The target was a DUF3568 family protein from unclassified Opitutaceae.

Target sequence: MTMKIPLVLSATLAVSALVTGCKTVDVSSRESGSMQAVYQYGEFSMLLNGTAPAAAAAAEAAIKELDLYAVSKKLNTYDAELVARTRKDQKVTIAINEVNSRQTMIKIRVGATGDLAVSRQIYDAVERNMAAGDKPAH

Starting nanobody, numbered sequentially along its chain: EVQLQESGGGLVQAGGSLRLSCAASGSSIKNYFMGWYRQAPGKQREVVAVIASGGSTAYVDSVKGRFTISRDNAKNTVYLQMNSLKPEDTAVYYCNVQRTRGGSYSEWGKGTLVTVSS

Predicted structure:
Amino acid sequence: MTMKIPLVLSATLAVSALVTGCKTVDVSSRESGSMQAVYQYGEFSMLLNGTAPAAAAAAEAAIKELDLYAVSKKLNTYDAELVARTRKDQKVTIAINEVNSRQTMIKIRVGATGDLAVSRQIYDAVERNMAAGDKPAH
Amino acid sequence: EVQLQESGGGLVQAGGSLRLSCAASGSSIKNYFMGWYRQAPGKQREVVAVIASGGSTAYVDSVKGRFTISRDNAKNTVYLQMNSLKPEDTAVYYCNVQRTRGGSYSEWGKGTLVTVSS
């Protein structure tokens, strides 16, 4: 008599979601292969090489690439903020702050409590658009 | 190495227009971020506008709706169209080129002066 574990295994997946509240998340980088982002309290954070203005332009491109609904965009010399909405009407906030002359922090929140999967998709699109300027010349 | 040469600055009355050009040489700019920054006397250099290789743009709030950054990769040139100029737009305007990954690279032009009289 084979006892199959019922739909209650869905609760095990919910426990795994609790573990993501204070975790590092592996992400890809064309410069170093695998790097780590921080996902904490619904906010996805990662360090990018480049300036805040470059990251802001890359984030604008990411919003268009993912068909998000752009709401607002504010640019300063050392920081920026972009706001968009998903097709499910979740608010997306992309905060950009220069850490030093070579590096900029990007912070992504999707919805009130966060959404790691969508935040990861947005980060990946931003990273691709940052990388557009660093492809080898051939 | 990318070398940048700005032109198009000058004296203009408030409400007027200028078009700045930034001609690049040494290599193609098509895969680079390009930008315009400005520095008024006694102030730090501030961003005005940036344009990604794919054409996406960002502007500081004080110039939105008045200034337009554009690029012509075939001419290896970046432009700043400045309309409805105000005295507070008076500054030296610098063109900037940067590659953000794969070995950071950034170069600046020598600047072109824009003076907006009231």

Every structure and outcome here was predicted by computer, and none was confirmed by experiment.

The binder with F33->W, Y59->K and S104->N was predicted to underperform the parent sequence, here the starting nanobody. In CDR1, W33 kept phenylalanine's contacts with target A54, A57 and M130 and added G133 and D134. In CDR2, position 59 still only grazed target L75, while N104 in CDR3 settled against target R102. Binder S56 lost target E60 and A61, which may have offset the gains, but no single mutation could be blamed.

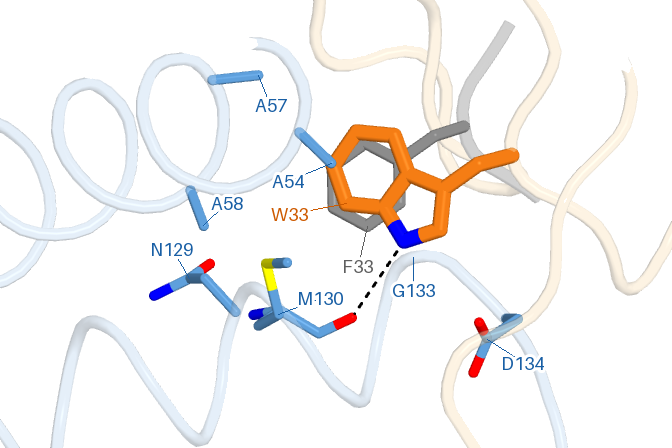
F33->W is shown with the old side chain gray, the new one orange, and target residues including A54, A57 and M130 blue. Only one of the repeated predictions is pictured each time, with dashes for its possible hydrogen bonds; the discussion ignores those that don't recur across predictions.

Predicted binding strength for the variant with S56->H and R101->K seemed level with the parent sequence, which was retained. H56 in CDR2 kept target A61 but lost E60. K101 in CDR3 gave up arginine's salt bridges to target E127 and D134 and made a backbone hydrogen bond to E31, suggesting that those bridges were replaceable.

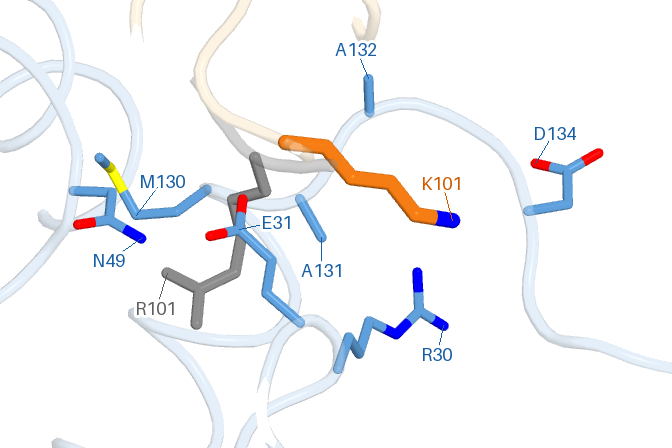
R101->K is shown with target E31, A131 and D134.

Next came T100->V, which helped modelled binding and was carried forward. Threonine at this CDR3 position had hydrogen-bonded to the backbone of target M130. Valine, similar in shape but lacking the hydroxyl, rested against target N49 and M130, and binder D61 gained a salt bridge to target K74. Perhaps the hydroxyl's bond had not repaid the cost of removing it from water.

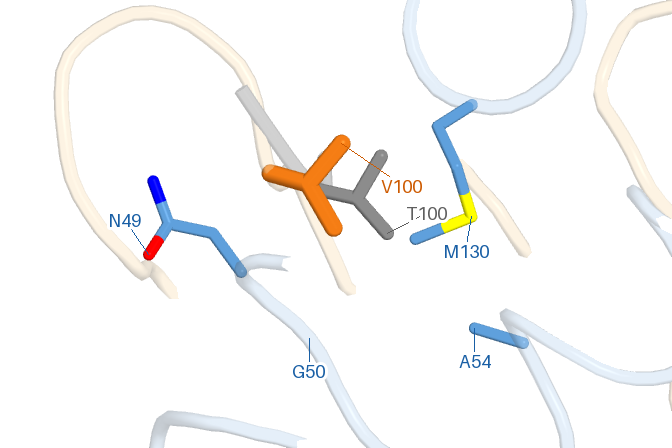
T100->V is shown with target N49, G50 and M130.

S56->L with Y59->Q rendered the binder far less potent in the prediction. In the parent sequence, S56 had touched target A61 and Y59 had brushed L75. The variant could not be placed reliably on the target, so there were no new contacts to explain the drop.

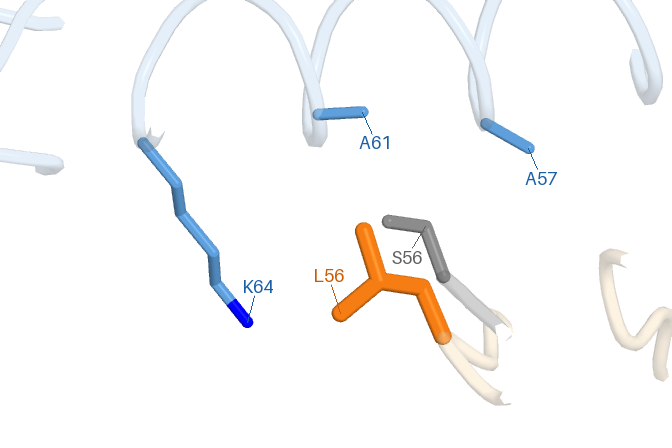
S56->L is shown with target A57, A61 and K64.

With F33->Y, S56->V and Q98->N, the computed affinity fell sharply. F33 had lain against target A54, A57 and M130, S56 had touched A61, and Q98 in CDR3 had hydrogen-bonded to T51. The mutations added a hydroxyl beside a nonpolar patch, enlarged position 56 and shortened an amide's reach, but no trustworthy complex emerged to show which mattered.

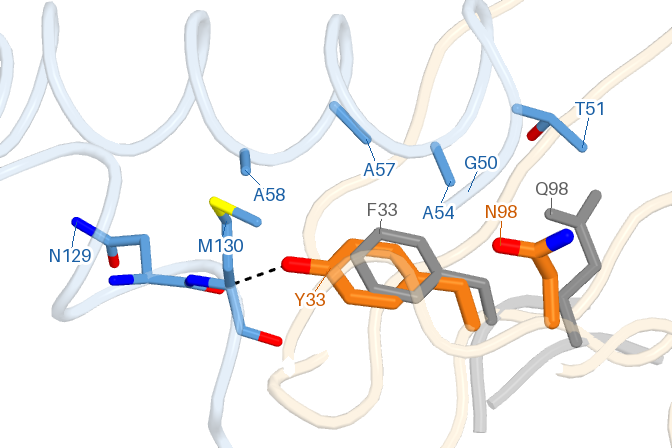
F33->Y and Q98->N are shown with target T51, A54, A57 and M130.

F33->N and A58->L were evaluated together, and the result was predicted to bind more tightly than the parent sequence. N33 kept only target A57. In CDR2, alanine 58 had scarcely reached the target, whereas leucine nestled against A56, E60, K73 and L75. It plausibly filled space between a target helix and strand, where even charged residues offer nonpolar carbon stems, although its effect was not isolated. Both mutations were kept.

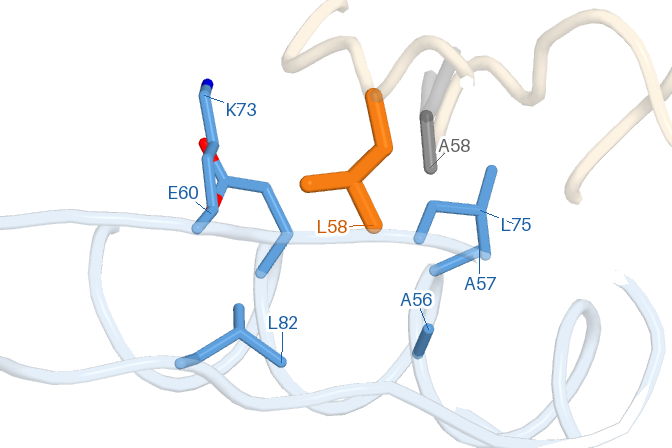
A58->L is shown with target A56, E60, K73 and L75.

The binder with L58->E was predicted to fall far short of the parent sequence. Leucine's fit against target A56, E60, K73 and L75 gave way to a complex too uncertain to interpret. A carboxylate is costly to bury, and here it would probably also have been repelled by target E60.

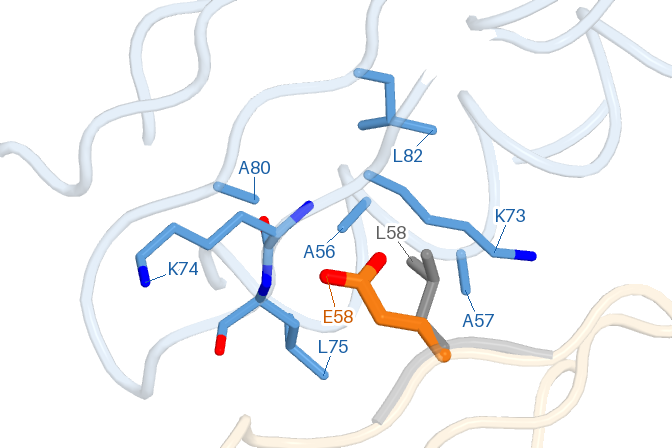
L58->E is laid onto the earlier design's pose, with target A56, K73, L75 and L82.

Modelled binding strength for the variant with N33->L, T57->A and Q98->L seemed higher than for the parent sequence, and all three were carried forward. L33 traded target A57 for A54 and M130. L98 gave up a hydrogen bond to the backbone of target A54 and lay against P53 and A54. Binder position 57, in CDR2, lost its backbone hydrogen bond to target K73. Covering the nonpolar helix surface likely outweighed the lost bonds, though the credit belonged to the set.

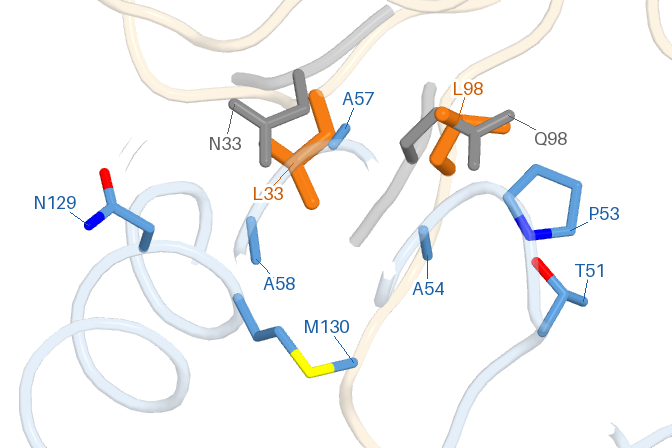
N33->L and Q98->L are shown with target P53, A54, A57 and M130.

Then came N31->L, S56->Q and Y105->N, which greatly hurt predicted binding. The binder adopted a different pose, with Q56 against target C22, K23 and V38 instead of E60. Position 31 in CDR1 lost its backbone hydrogen bond to target G133, and position 105 in CDR3 lost its faint contact with T51. Which mutation drove the move was unclear.

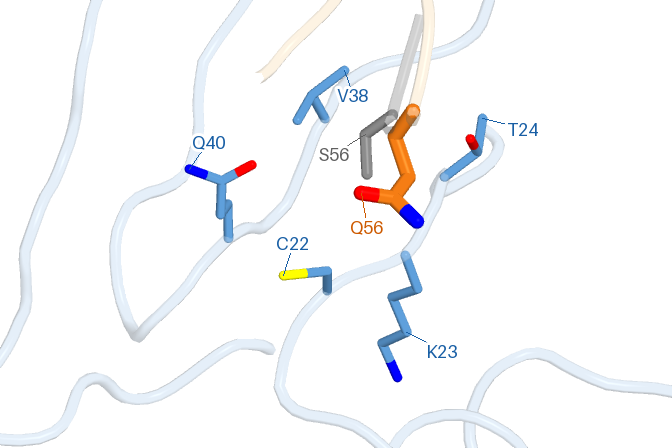
S56->Q is shown with target C22, K23 and V38, the old binder laid onto the new pose.

Y32->K, R101->M and G102->Y rendered the modelled binder neither more nor less potent, and were not kept. In CDR1, K32 hydrogen-bonded to the backbone of target G133, where tyrosine had leaned. M101 still touched target E31 and D134 without arginine's salt bridges, and its neighbor Y102 found no lasting contact. Again, the bridges from position 101 looked dispensable.

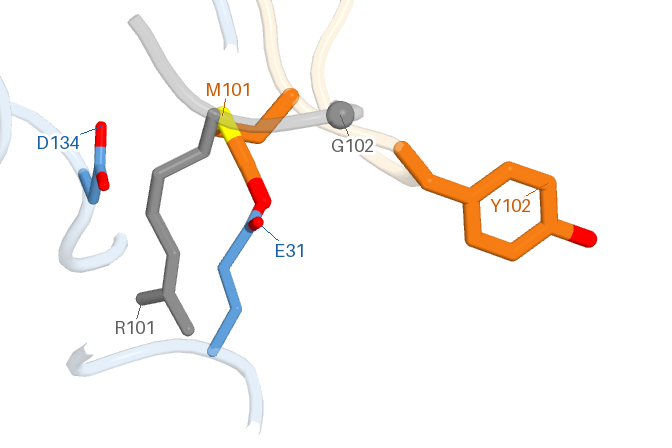
R101->M and G102->Y are shown with target E31 and D134, the old binder laid onto the new pose.

With L98->K, the expected affinity dropped steeply. Leucine had covered target P53 and A54, but lysine only skimmed T51 and G133. Binder V50 also lost target P53, A57 and L75. A charged side chain apparently suited this nonpolar patch so poorly that it loosened the surrounding packing too.

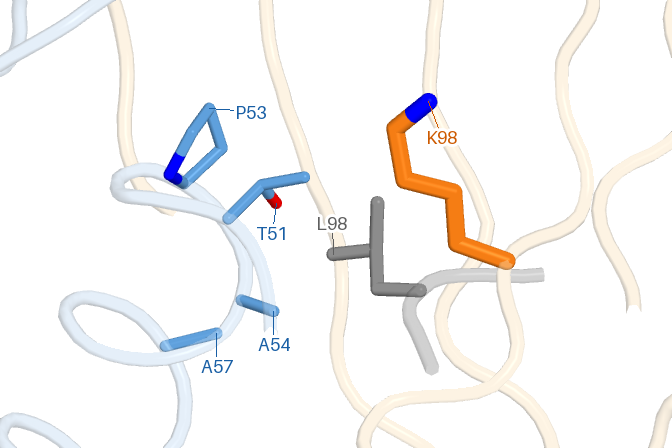
L98->K is shown with target T51, P53, A54 and A57.

S56->T and L58->F were evaluated together, giving a looser predicted binder than the parent sequence. T56 added target A61 and K64 to serine's contact with E60. F58 kept target A56, K73 and L82, lost E60, and gained K74 and L75. The wider contacts did not explain the decline, though the extra bulk may have fitted less comfortably.

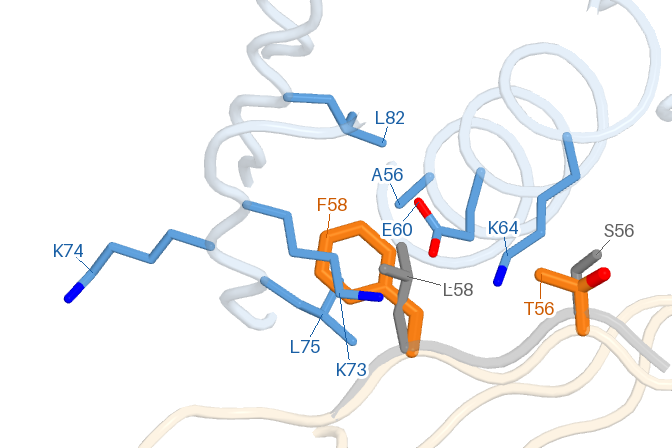
L58->F and S56->T are shown with target A56, E60, K64, K73 and L75.

The binder with L58->P and Y105->N lagged far behind the parent sequence in the prediction, and its placement was unreliable. Y105 had hardly met target T51, whereas L58 had engaged A56, E60, K73 and L82. Proline, which shortens the reach and constrains the backbone, was a plausible cause, but neither mutation was tried alone.

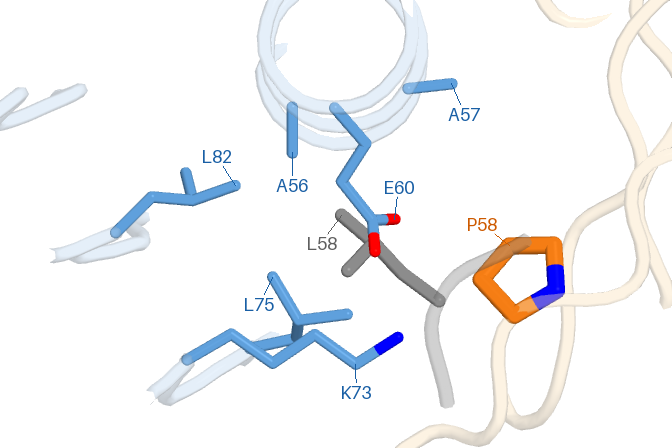
L58->P is shown with target A56, E60, K73 and L82.

Computed binding strength for the variant with N31->Y, Y32->H and V100->R seemed about level with the parent sequence, which stayed. Y31 preserved the backbone-to-backbone hydrogen bond to target G133, a bond that needs no particular side chain, and H32 still touched G133. V100 had by now only grazed target D134. R100 formed salt bridges to target E31 and E127, contacted N49 and M130, and made a backbone hydrogen bond to G50, all without a net gain.

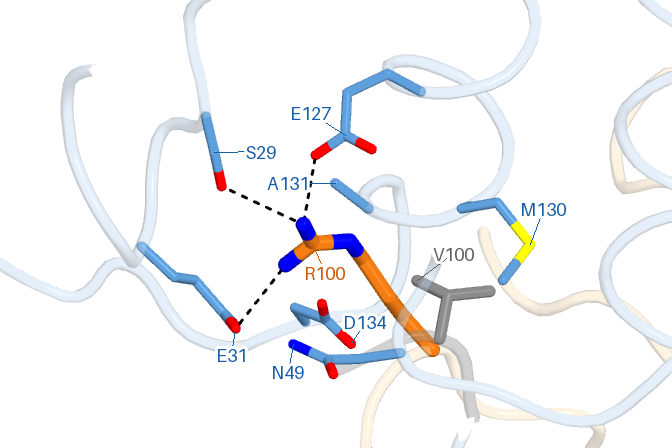
V100->R is shown with target E31, N49, E127 and M130.

The next variant carried N31->H, S56->D and V100->F, which badly hurt modelled binding. H31 touched target G133 without the backbone bond, and F100 made no stable contact. D56 formed a salt bridge to target K64 but sat near the like charge of target E60, a possible source of repulsion.

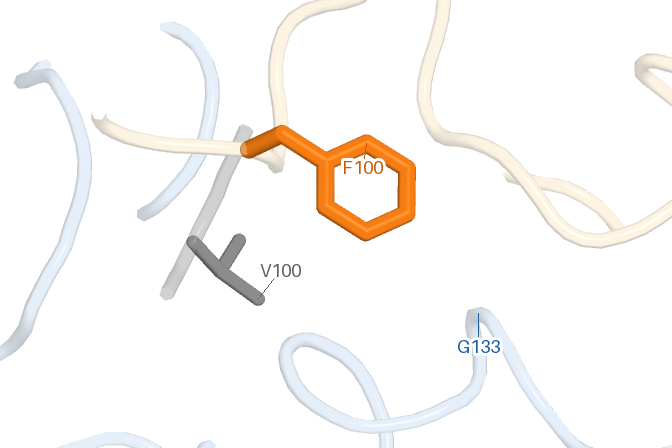
V100->F is shown with target G133, the old binder laid onto the new pose.

V100->R alone left the binder's predicted potency about the same and was not adopted. This time arginine, like valine, merely brushed target D134, so its earlier salt bridges were not a dependable feature. Binder R99 lost its salt bridge to target D134 at no evident cost.

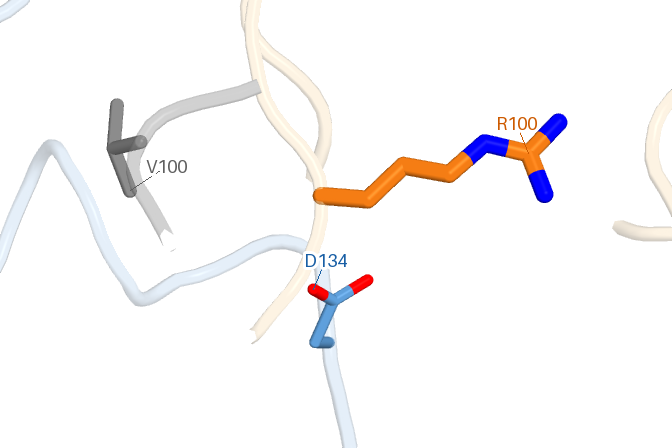
V100->R is shown with target D134, the old binder laid onto the new pose.

With S56->D alone, the computed affinity fell far below that of the parent sequence. Aspartate exchanged serine's contact with target E60 for a salt bridge to target K64. Binder R99 lost its bridge to target D134, and binder R101 its packing there. Since the R99 bridge had also vanished harmlessly with V100->R, an acid near target E60 seemed the likelier problem. This mutation could therefore have accounted for the drop seen when it accompanied N31->H and V100->F.

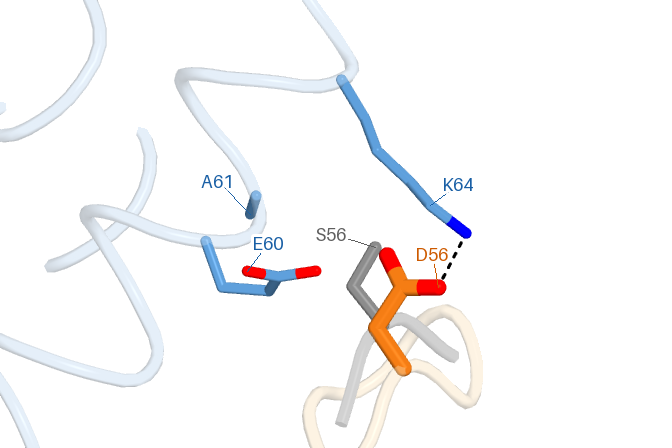
S56->D is shown with target E60, A61 and K64.

The best design was the variant that introduced N33->L, T57->A and Q98->L, on top of the inherited A58->L and T100->V. Its complex was modelled with confidence, and it was predicted to bind far better than the starting nanobody.

Final sequence: EVQLQESGGGLVQAGGSLRLSCAASGSSIKNYLMGWYRQAPGKQREVVAVIASGGSALYVDSVKGRFTISRDNAKNTVYLQMNSLKPEDTAVYYCNVLRVRGGSYSEWGKGTLVTVSS

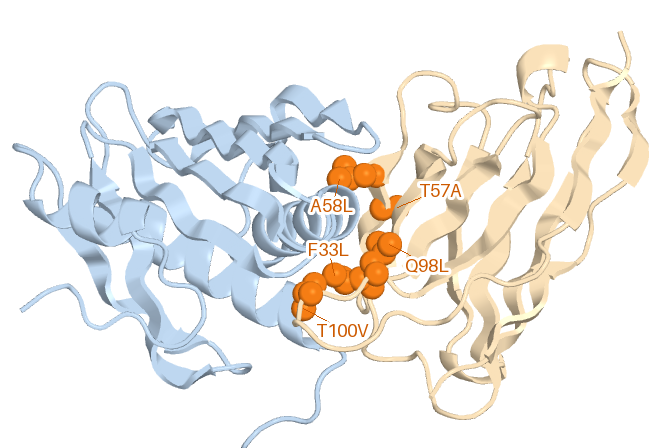
The final complex is shown with the target pale blue, the binder pale orange, and side chains that differ from the start as orange spheres.

The predictions favored medium-sized nonpolar side chains around the target helix bearing P53, A54, A56 and A57. Leucine suited binder position 58, against target A56, E60, K73 and L82, and position 98, against target P53 and A54. Binder L33 covered target A54 and M130, though its own contribution was never isolated. Binder V47, V50 and V60 extended this nonpolar surface around target L75. Polar links surrounded it, including the backbone of binder N31 to target G133 and binder D61 to target K74.

Valine was preferred to threonine at binder position 100, where arginine did about as well, and salt bridges from CDR3 seemed to matter little. Serine was the safest choice at position 56, with histidine the only replacement seen in a variant that held level. The predictions argued most clearly against an acid at 56 or 58 and lysine at 98, and, on the weaker evidence of combined mutations, against proline or phenylalanine at 58.